The target is a pyridoxamine 5'-phosphate oxidase N-terminal domain-containing protein from Ktedonobacterales, or possibly one domain of it, with this sequence: MTAQFSERAQAYLQEPHIAVLSTLNKDGSSQLTPVWYLLEDDGTIILNTQKHLRKAKNMFRDARVALCIQDGMRYVTINGIVEISQDRARVQDELARLIARYIDKEETRQQYREIFGRQDRISLHFQPINVIESL

The starting design is a 70-residue minibinder: NKNSKTVTIDEVRKAVLLIMAGAGLIAKELFFFIKLEFPKASEKTLRKYFDEVLKELGHSSKAGERVDNE

Folding the sequences together gives this model.
Amino acid sequence: MTAQFSERAQAYLQEPHIAVLSTLNKDGSSQLTPVWYLLEDDGTIILNTQKHLRKAKNMFRDARVALCIQDGMRYVTINGIVEISQDRARVQDELARLIARYIDKEETRQQYREIFGRQDRISLHFQPINVIESL
Amino acid sequence: NKNSKTVTIDEVRKAVLLIMAGAGLIAKELFFFIKLEFPKASEKTLRKYFDEVLKELGHSSKAGERVDNE
Repeated sequence: MTAQFSERAQAYLQEPHIAVLSTLNKDGSSQLTPVWYLLEDDGTIILNTQKHLRKAKNMFRDARVALCIQDGMRYVTINGIVEISQDRARVQDELARLIARYIDKEETRQQYREIFGRQDRISLHFQPINVIESL
Repeated sequence: NKNSKTVTIDEVRKAVLLIMAGAGLIAKELFFFIKLEFPKASEKTLRKYFDEVLKELGHSSKAGERVDNE
């Protein structure tokens, strides 16, 4: 079951804000880290990170996650679950789309694709379950 | 492109935080991208601000050191 975003929330999330991702540590506490994100037309949110990081290990163990996307007094908070993709072609395509969203110059994007593309990365397909909007 | 165009520590701080959200860089790679973001700024000034910003975040700016929160 995927929650729907209002039109205001969709417009807000299309802006390239920095999200805070919450993942669950083994002891049930939260790890919070800043991440890039990309909203898909179907409401899925794409994340991408290195496989060896704690957030990735947490998500492999427990798919329950949250995002807070704040800018000044505006925010959207989303609870949901992730599906993990290790398909190399998909991971690289989604990484390239994230780079294009946050980096303006094409020559700089190429350097990001080269450096990040050599890393062992995964994509996370975050399915929203509950959404709180303060826009 | 090494002319003394003004760059502020706040601009460097914002760039560092944006790039770090991409996850998983070492300090050398992060500084490489900082230079690409501010191509007309003095490398000496960028190094000074970069080192200070990483210190504020509790990270080492030593070239091989990781610069994530994990």

Every structure and outcome here is a prediction, and none rests on a binding measurement.

The binder's first helix ends against the target's Ile18, Pro34, Val35 and Trp36, and the turn that follows hydrogen-bonds through its backbone to the target's Gln50, Gln119 and Arg121. Its second helix lies along a target helix bearing Gln111, Tyr112 and Ile115, while its tail reaches the target's His52 to Lys55. Each candidate is made from, and compared with, the best design so far, called the working design.

What happens with Phe33Gln, which replaces a second-helix ring resting on the target's Gln111, Tyr112 and Ile115?

The candidate is predicted to bind far worse. Glutamine still meets Tyr112 and Ile115 but loses Gln111, and the binder's Ala23 loses its hydrogen bond to the target's Arg121. A polar amide is probably a poor cover for this largely hydrophobic patch.

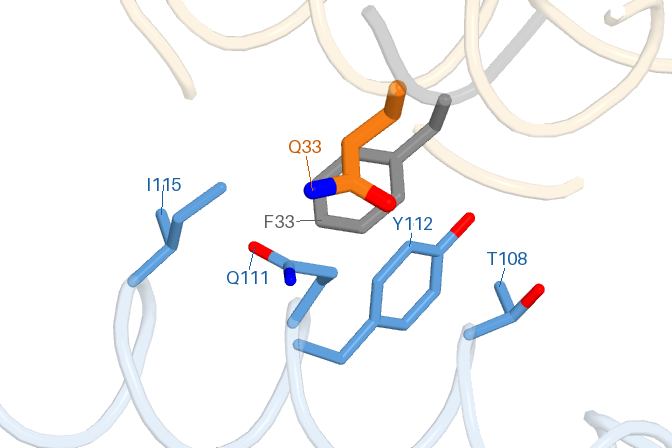
Phe33Gln beside the target's Gln111, Tyr112 and Ile115, with the old side chain gray, the new one orange and target residues blue. These views use one predicted model apiece and draw its polar contacts as dashes; a bond that most other predictions lack is treated as absent in the text.

The binder's terminal Glu70 lies against the target's Leu53, Arg54 and Lys55 and forms a salt bridge with Lys55. What does Glu70Gln do?

Predicted binding is essentially unchanged, and the starting design stays. Glutamine holds on only through backbone hydrogen bonds to Arg54 and Lys55, which suggests that the salt bridge contributes little.

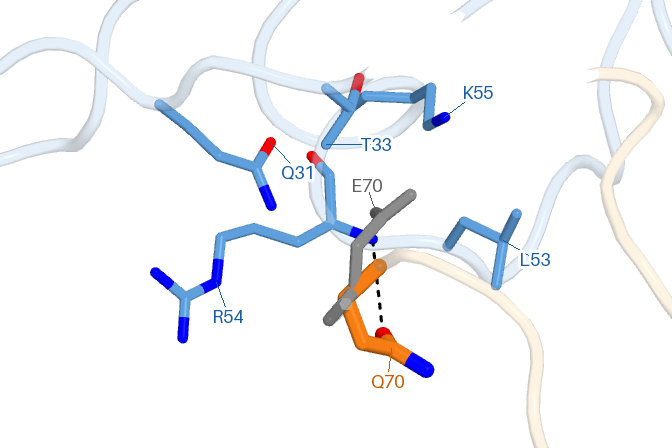
Glu70Gln with the target's Leu53, Arg54 and Lys55.

How does Gly22Asp fare, at the end of the first helix, where the glycine backbone bonds to the target's Arg121?

It ranks far worse, and no reliable bound arrangement emerges. Aspartate might seem a natural partner for arginine, but it probably crowds this close approach and brings a charge among hydrophobic residues.

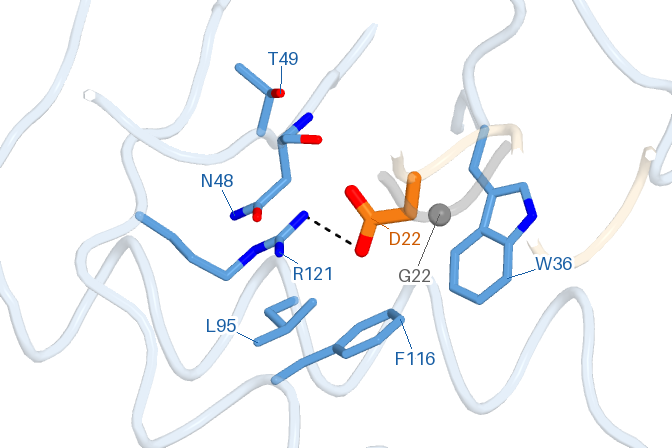
Gly22Asp near the target's Trp36, Phe116 and Arg121.

And Glu70Asp, which shortens the acidic side chain that pairs with the target's Lys55?

Predicted binding stays about level, so the mutation is not kept. Aspartate gives up the salt bridge, keeps hydrogen bonds to the backbone of Arg54 and Lys55, and adds one to the target's Gln31. Either small polar replacement appears to serve here.

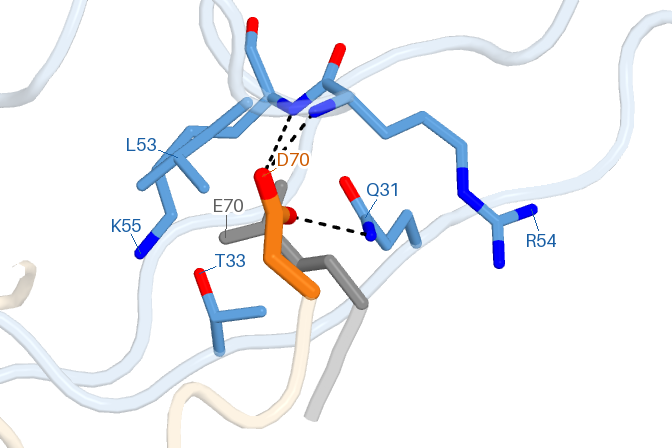
Glu70Asp with the target's Gln31, Arg54 and Lys55.

The binder's Ala21 nestles against the target's Ile18, Pro34 and Val35 and pairs backbones with Trp36. Glu29 touches the target's Ile115, and Arg66 bonds to its His52. What comes of Ala21Val/Glu29Asp/Arg66Phe?

Predicted binding is sharply reduced, and the binder's placement becomes uncertain. Branched valine may be too bulky for alanine's niche, though the three mutations cannot be judged separately.

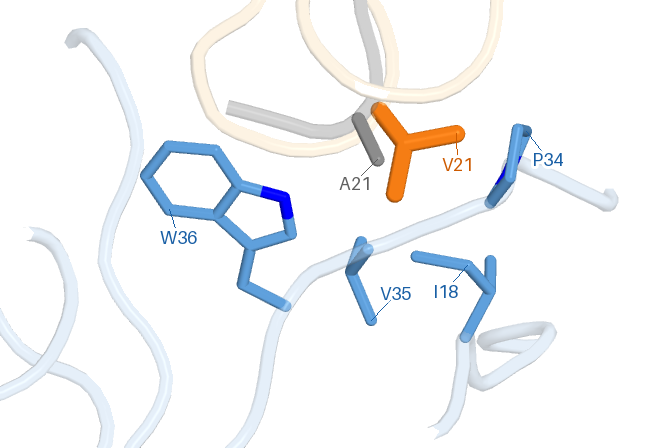
Ala21Val among the target's Ile18, Pro34, Val35 and Trp36.

What about Gly22Trp, which puts a large aromatic side chain on the residue bonded to the target's Arg121?

This candidate is predicted to bind much worse and has no dependable bound model. Since acidic and aromatic replacements both do poorly, lack of room is a plausible common cause.

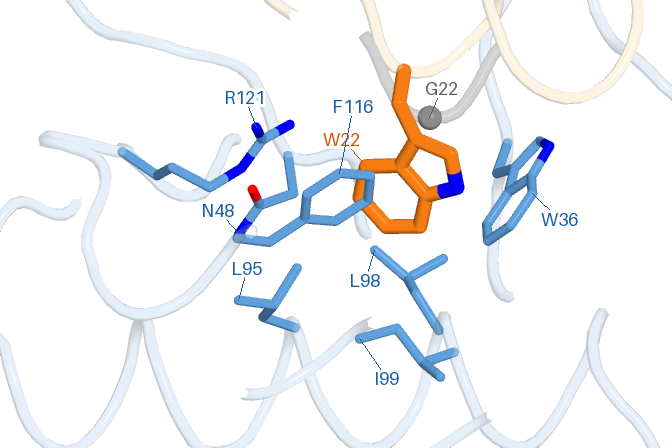
Gly22Trp near the target's Trp36, Leu98, Phe116 and Arg121.

Asn69, in the binder's tail, has no consistent contact with the target. What is the effect of Asn69Phe?

Predicted binding is improved, and this becomes the working design. The ring settles on the target's Thr33 and Pro34, while the binder's Asp68 meets Leu53 and its Glu70 backbone bonds to Gln31. The binder's Leu18 and Leu36 lose some packing. A better-seated tail may explain the gain, whether or not the ring itself is essential.

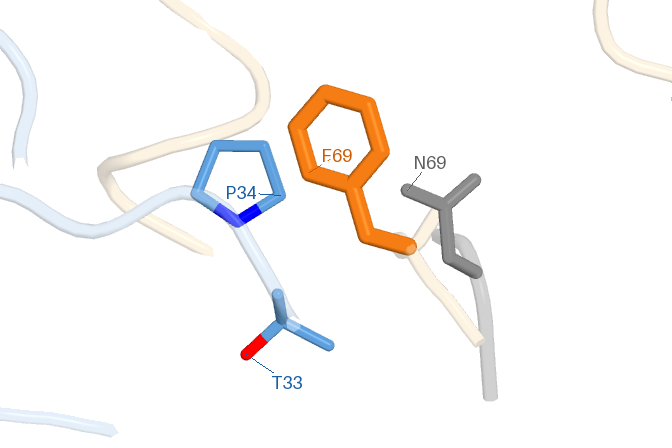
Asn69Phe with the target's Thr33 and Pro34.

How does Gly22Phe compare, again at the glycine whose backbone meets the target's Arg121?

It is predicted to diminish binding. The ring keeps that bond and finds a hydrophobic pocket formed by the target's Trp36, Leu95, Leu98, Ile99 and Phe116, but the binder's Ala21 loses its backbone bond to Trp36. Making room for the ring seems to cost more than the added packing returns.

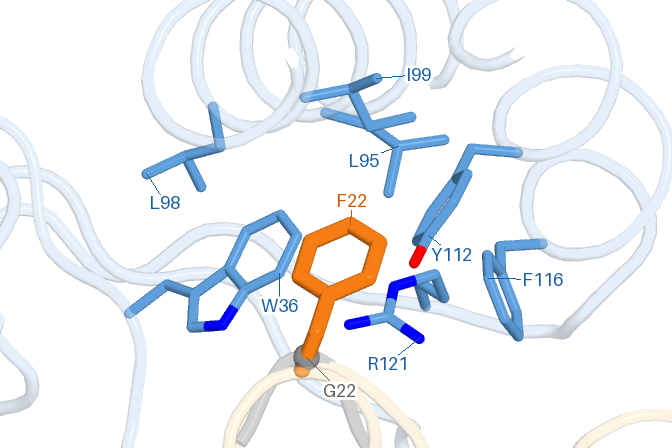
Gly22Phe among the target's Trp36, Leu95, Leu98, Ile99 and Phe116.

In the working design, Glu70 bonds through its backbone to the target's Gln31. Where does Glu70Phe lead?

The candidate ranks worse. The backbone bond survives and the ring gains no partner, so the contacts offer little explanation. An exposed hydrophobic group may simply suit this end less well than a polar one.

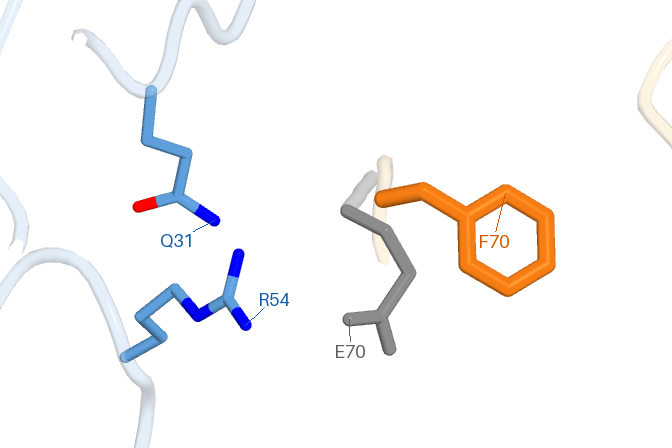
Glu70Phe near the target's Gln31 and Arg54.

The binder's Ile19 leans on the target's Tyr112, Phe33 covers its Thr108, Gln111, Tyr112 and Ile115, and Glu70 bonds to its Gln31. What does Ile19Asn/Phe33Tyr/Glu70Lys bring?

Predicted binding is greatly reduced. Asn19 now hydrogen-bonds to Tyr112, Tyr33 adds a bond to Gln111, and Lys70 keeps the backbone bond, but the link from the binder's Ala21 to the target's Trp36 disappears. New polar bonds may not repay lost hydrophobic packing, although no single mutation can be blamed.

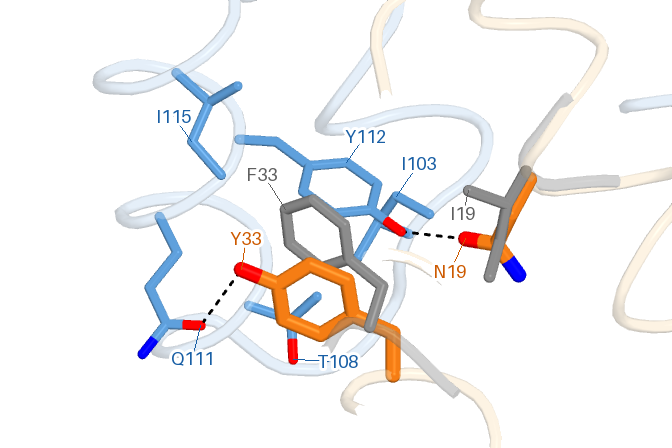
Phe33Tyr and Ile19Asn with the target's Thr108, Gln111, Tyr112 and Ile115.

What of Gly22Lys/Phe33Leu/Phe69Arg, which alters the binder's contacts with the target's Arg121, its Tyr112 helix and its Thr33 and Pro34, respectively?

It ranks far worse, with no trustworthy placement on the target. Earlier results make the loss of Gly22 the leading suspect, leaving the effects of the other two mutations unknown.

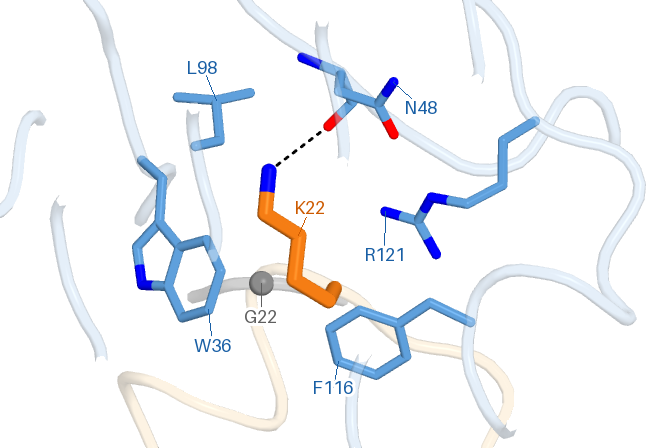
Gly22Lys near the target's Trp36, Phe116 and Arg121.

Ala21 occupies its niche by the target's Pro34, Phe32 touches the target's Gln111, and Arg66 only grazes its Gln50 and His52. How does Ala21Thr/Phe32Gln/Arg66Met turn out?

The design is predicted to bind far worse. Threonine stays in the niche and hydrogen-bonds to the target's Trp36, but the backbone pairing is gone, and neither Gln32 nor Met66 keeps a lasting contact. Crowding at position 21 and removal of the ring at 32 could both contribute.

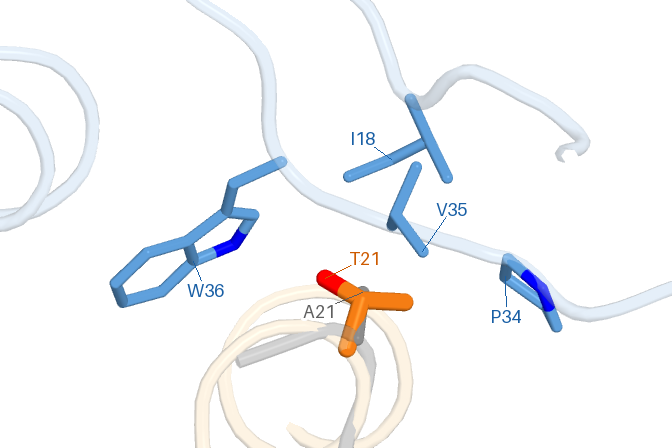
Ala21Thr among the target's Ile18, Pro34, Val35 and Trp36.

What follows from Ala21Trp/Gly22Phe/Arg66Ser, changing the two small residues bonded to the target's Trp36 and Arg121, plus the arginine skimming its His52?

Predicted binding is steeply reduced, and no convincing complex forms. Two adjacent rings probably keep the helix end from approaching the target, though their separate effects and that of serine are unresolved.

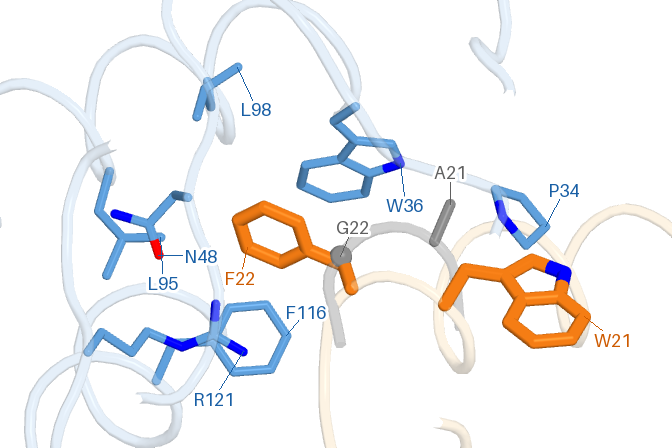
Gly22Phe and Ala21Trp near the target's Pro34, Trp36, Phe116 and Arg121.

The binder's Leu36, on the second helix, only brushes the target's Lys105 and Thr108. What does Leu36Lys change?

The mutation is predicted to boost binding and joins the working design. Lysine forms a salt bridge with the target's Glu107 and lies along Gln111, while the binder's Glu70 shifts from Gln31 to the backbone of Arg54 and Lys55. A long, charged side chain likely suits this polar rim better than leucine does.

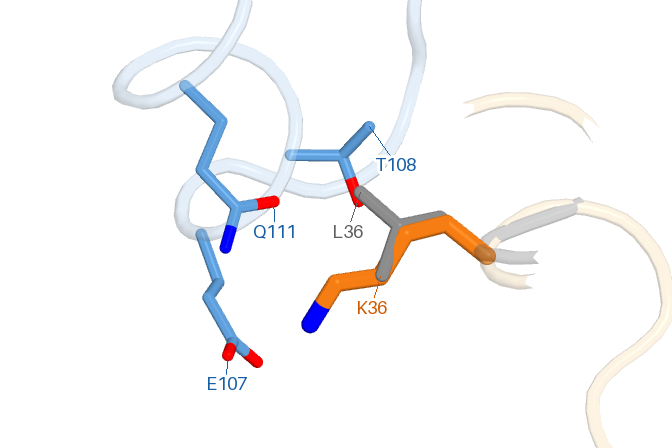
Leu36Lys with the target's Glu107, Thr108 and Gln111.

What happens with Leu18Asn, where the binder's leucine sits against the target's Ile18 and Tyr102 and bonds through its backbone to Trp36?

It is predicted to bind worse. Asparagine retains Ile18 and the backbone bond but no longer reaches Tyr102, so the loss of nonpolar contact with that ring is the likely cost.

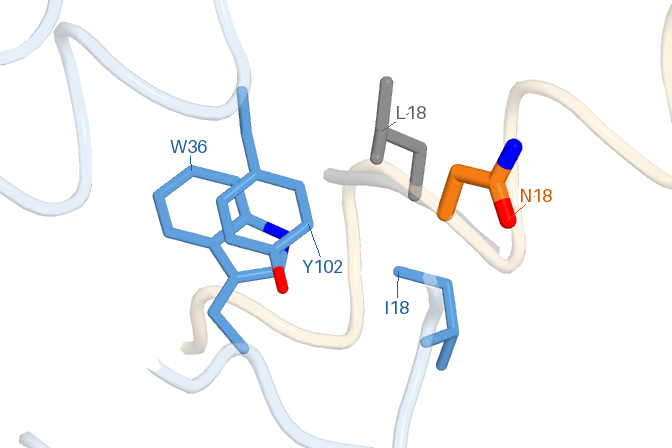
Leu18Asn with the target's Ile18, Trp36 and Tyr102.

The binder's Asn1 makes no regular contact, Phe33 covers the target's Gln111, Tyr112 and Ile115, and Phe69 rests on its Thr33 and Pro34. How does Asn1Ser/Phe33Leu/Phe69Asn do?

It ranks better, and all three mutations pass into the working design. Ser1 remains unengaged, Leu33 keeps the same partners, and the restored Asn69 now lies on Thr33 and Pro34, so that contact needs no ring. The binder's Glu37 also gains packing and a hydrogen bond with Tyr112. The smaller leucine may allow this, but the credit cannot be assigned to one mutation.

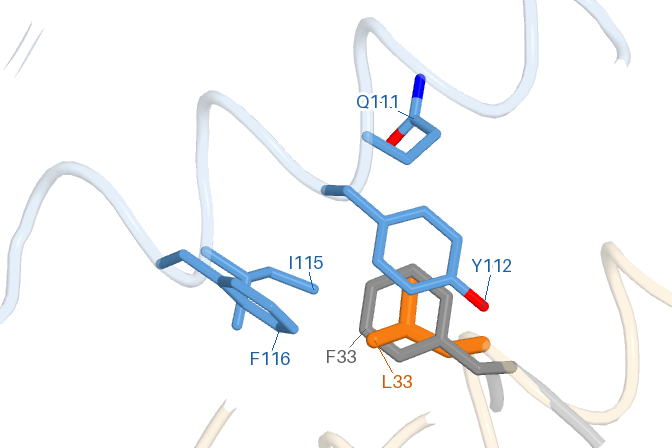
Phe33Leu with the target's Gln111, Tyr112, Ile115 and Phe116.

What about Leu18Arg/Leu25Ile/Asp68Val, given that Leu18 touches the target's Ile18 and Tyr102, Leu25 its Phe116, and Asp68 its Leu53?

Predicted binding is reduced. Arg18 trades its packing for a hydrogen bond to the Tyr102 backbone, Ile25 moves from Phe116 to the target's Ile115, and Val68 stays on Leu53. The binder's Glu29 gains a salt bridge to the target's Arg118, yet lost hydrophobic contact probably outweighs it. That fits Leu18Asn, though the causes are mixed here.

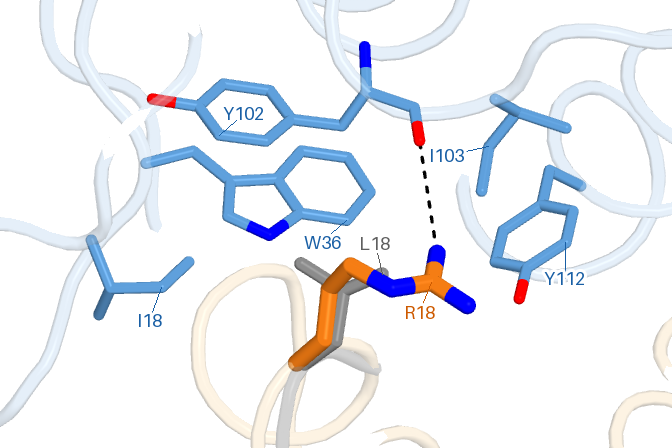
Leu18Arg near the target's Ile18, Trp36 and Tyr102.

And Asn69Ile, at the tail residue lying on the target's Thr33 and Pro34?

It is predicted to diminish binding and is set aside. Isoleucine keeps both contacts and adds a backbone bond to the target's Lys55, while the distant bond from the binder's Ala21 to Trp36 is lost. Local contacts do not explain the drop, but hydrophobicity alone is evidently not enough here.

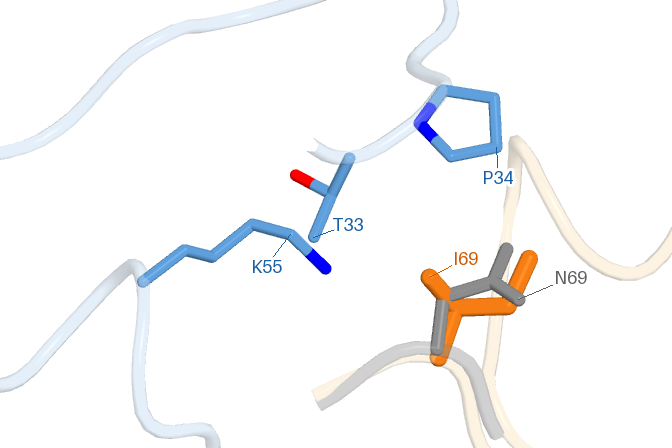
Asn69Ile with the target's Thr33, Pro34 and Lys55.

The best design overall carries Asn1Ser/Phe33Leu/Leu36Lys, with position 69 back at asparagine. It is predicted to bind far better than the start, through a confidently modelled interface. Its sequence is: SKNSKTVTIDEVRKAVLLIMAGAGLIAKELFFLIKKEFPKASEKTLRKYFDEVLKELGHSSKAGERVDNE

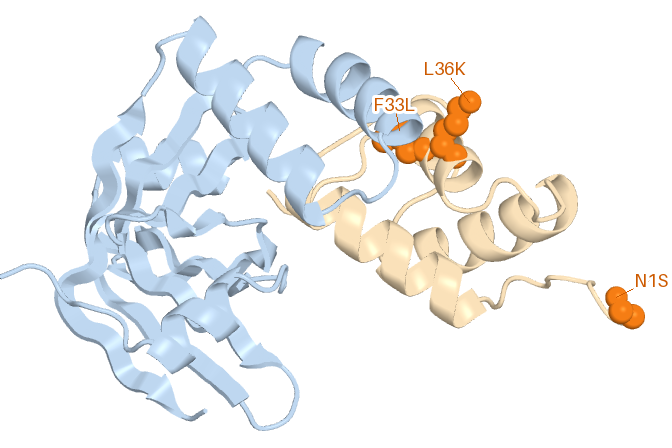
The final complex, with the target pale blue, the binder pale orange and side chains that differ from the start as orange spheres.

So what does this target want from a binder?

The predictions favor a compact helix end, with Ala21 and Gly22 letting the binder's backbone bond to the target's Trp36 and Arg121. Around it they favor hydrophobic side chains: Leu18 against the target's Ile18 and Tyr102, and leucine or phenylalanine at 33 against its Tyr112 and Ile115. The binder's Ile19, Leu25 and Phe32 extend that surface, though they were changed only in combination.

At the rim, the predictions favor lysine at 36, near the target's Glu107 and Gln111, although its salt bridge does not persist in the final model. The binder's Glu37 bonds to Tyr112, and the tail lies across the target's Thr33 and Pro34, with asparagine or phenylalanine at 69 and glutamate, glutamine or aspartate at 70.

They argue against any side chain at 22, probably against enlarging 21, against polar replacements at 18 and 33, and against isoleucine at 69 or phenylalanine at 70. Extra contacts tend not to pay when they come with the loss of the backbone bond between the binder's Ala21 and the target's Trp36.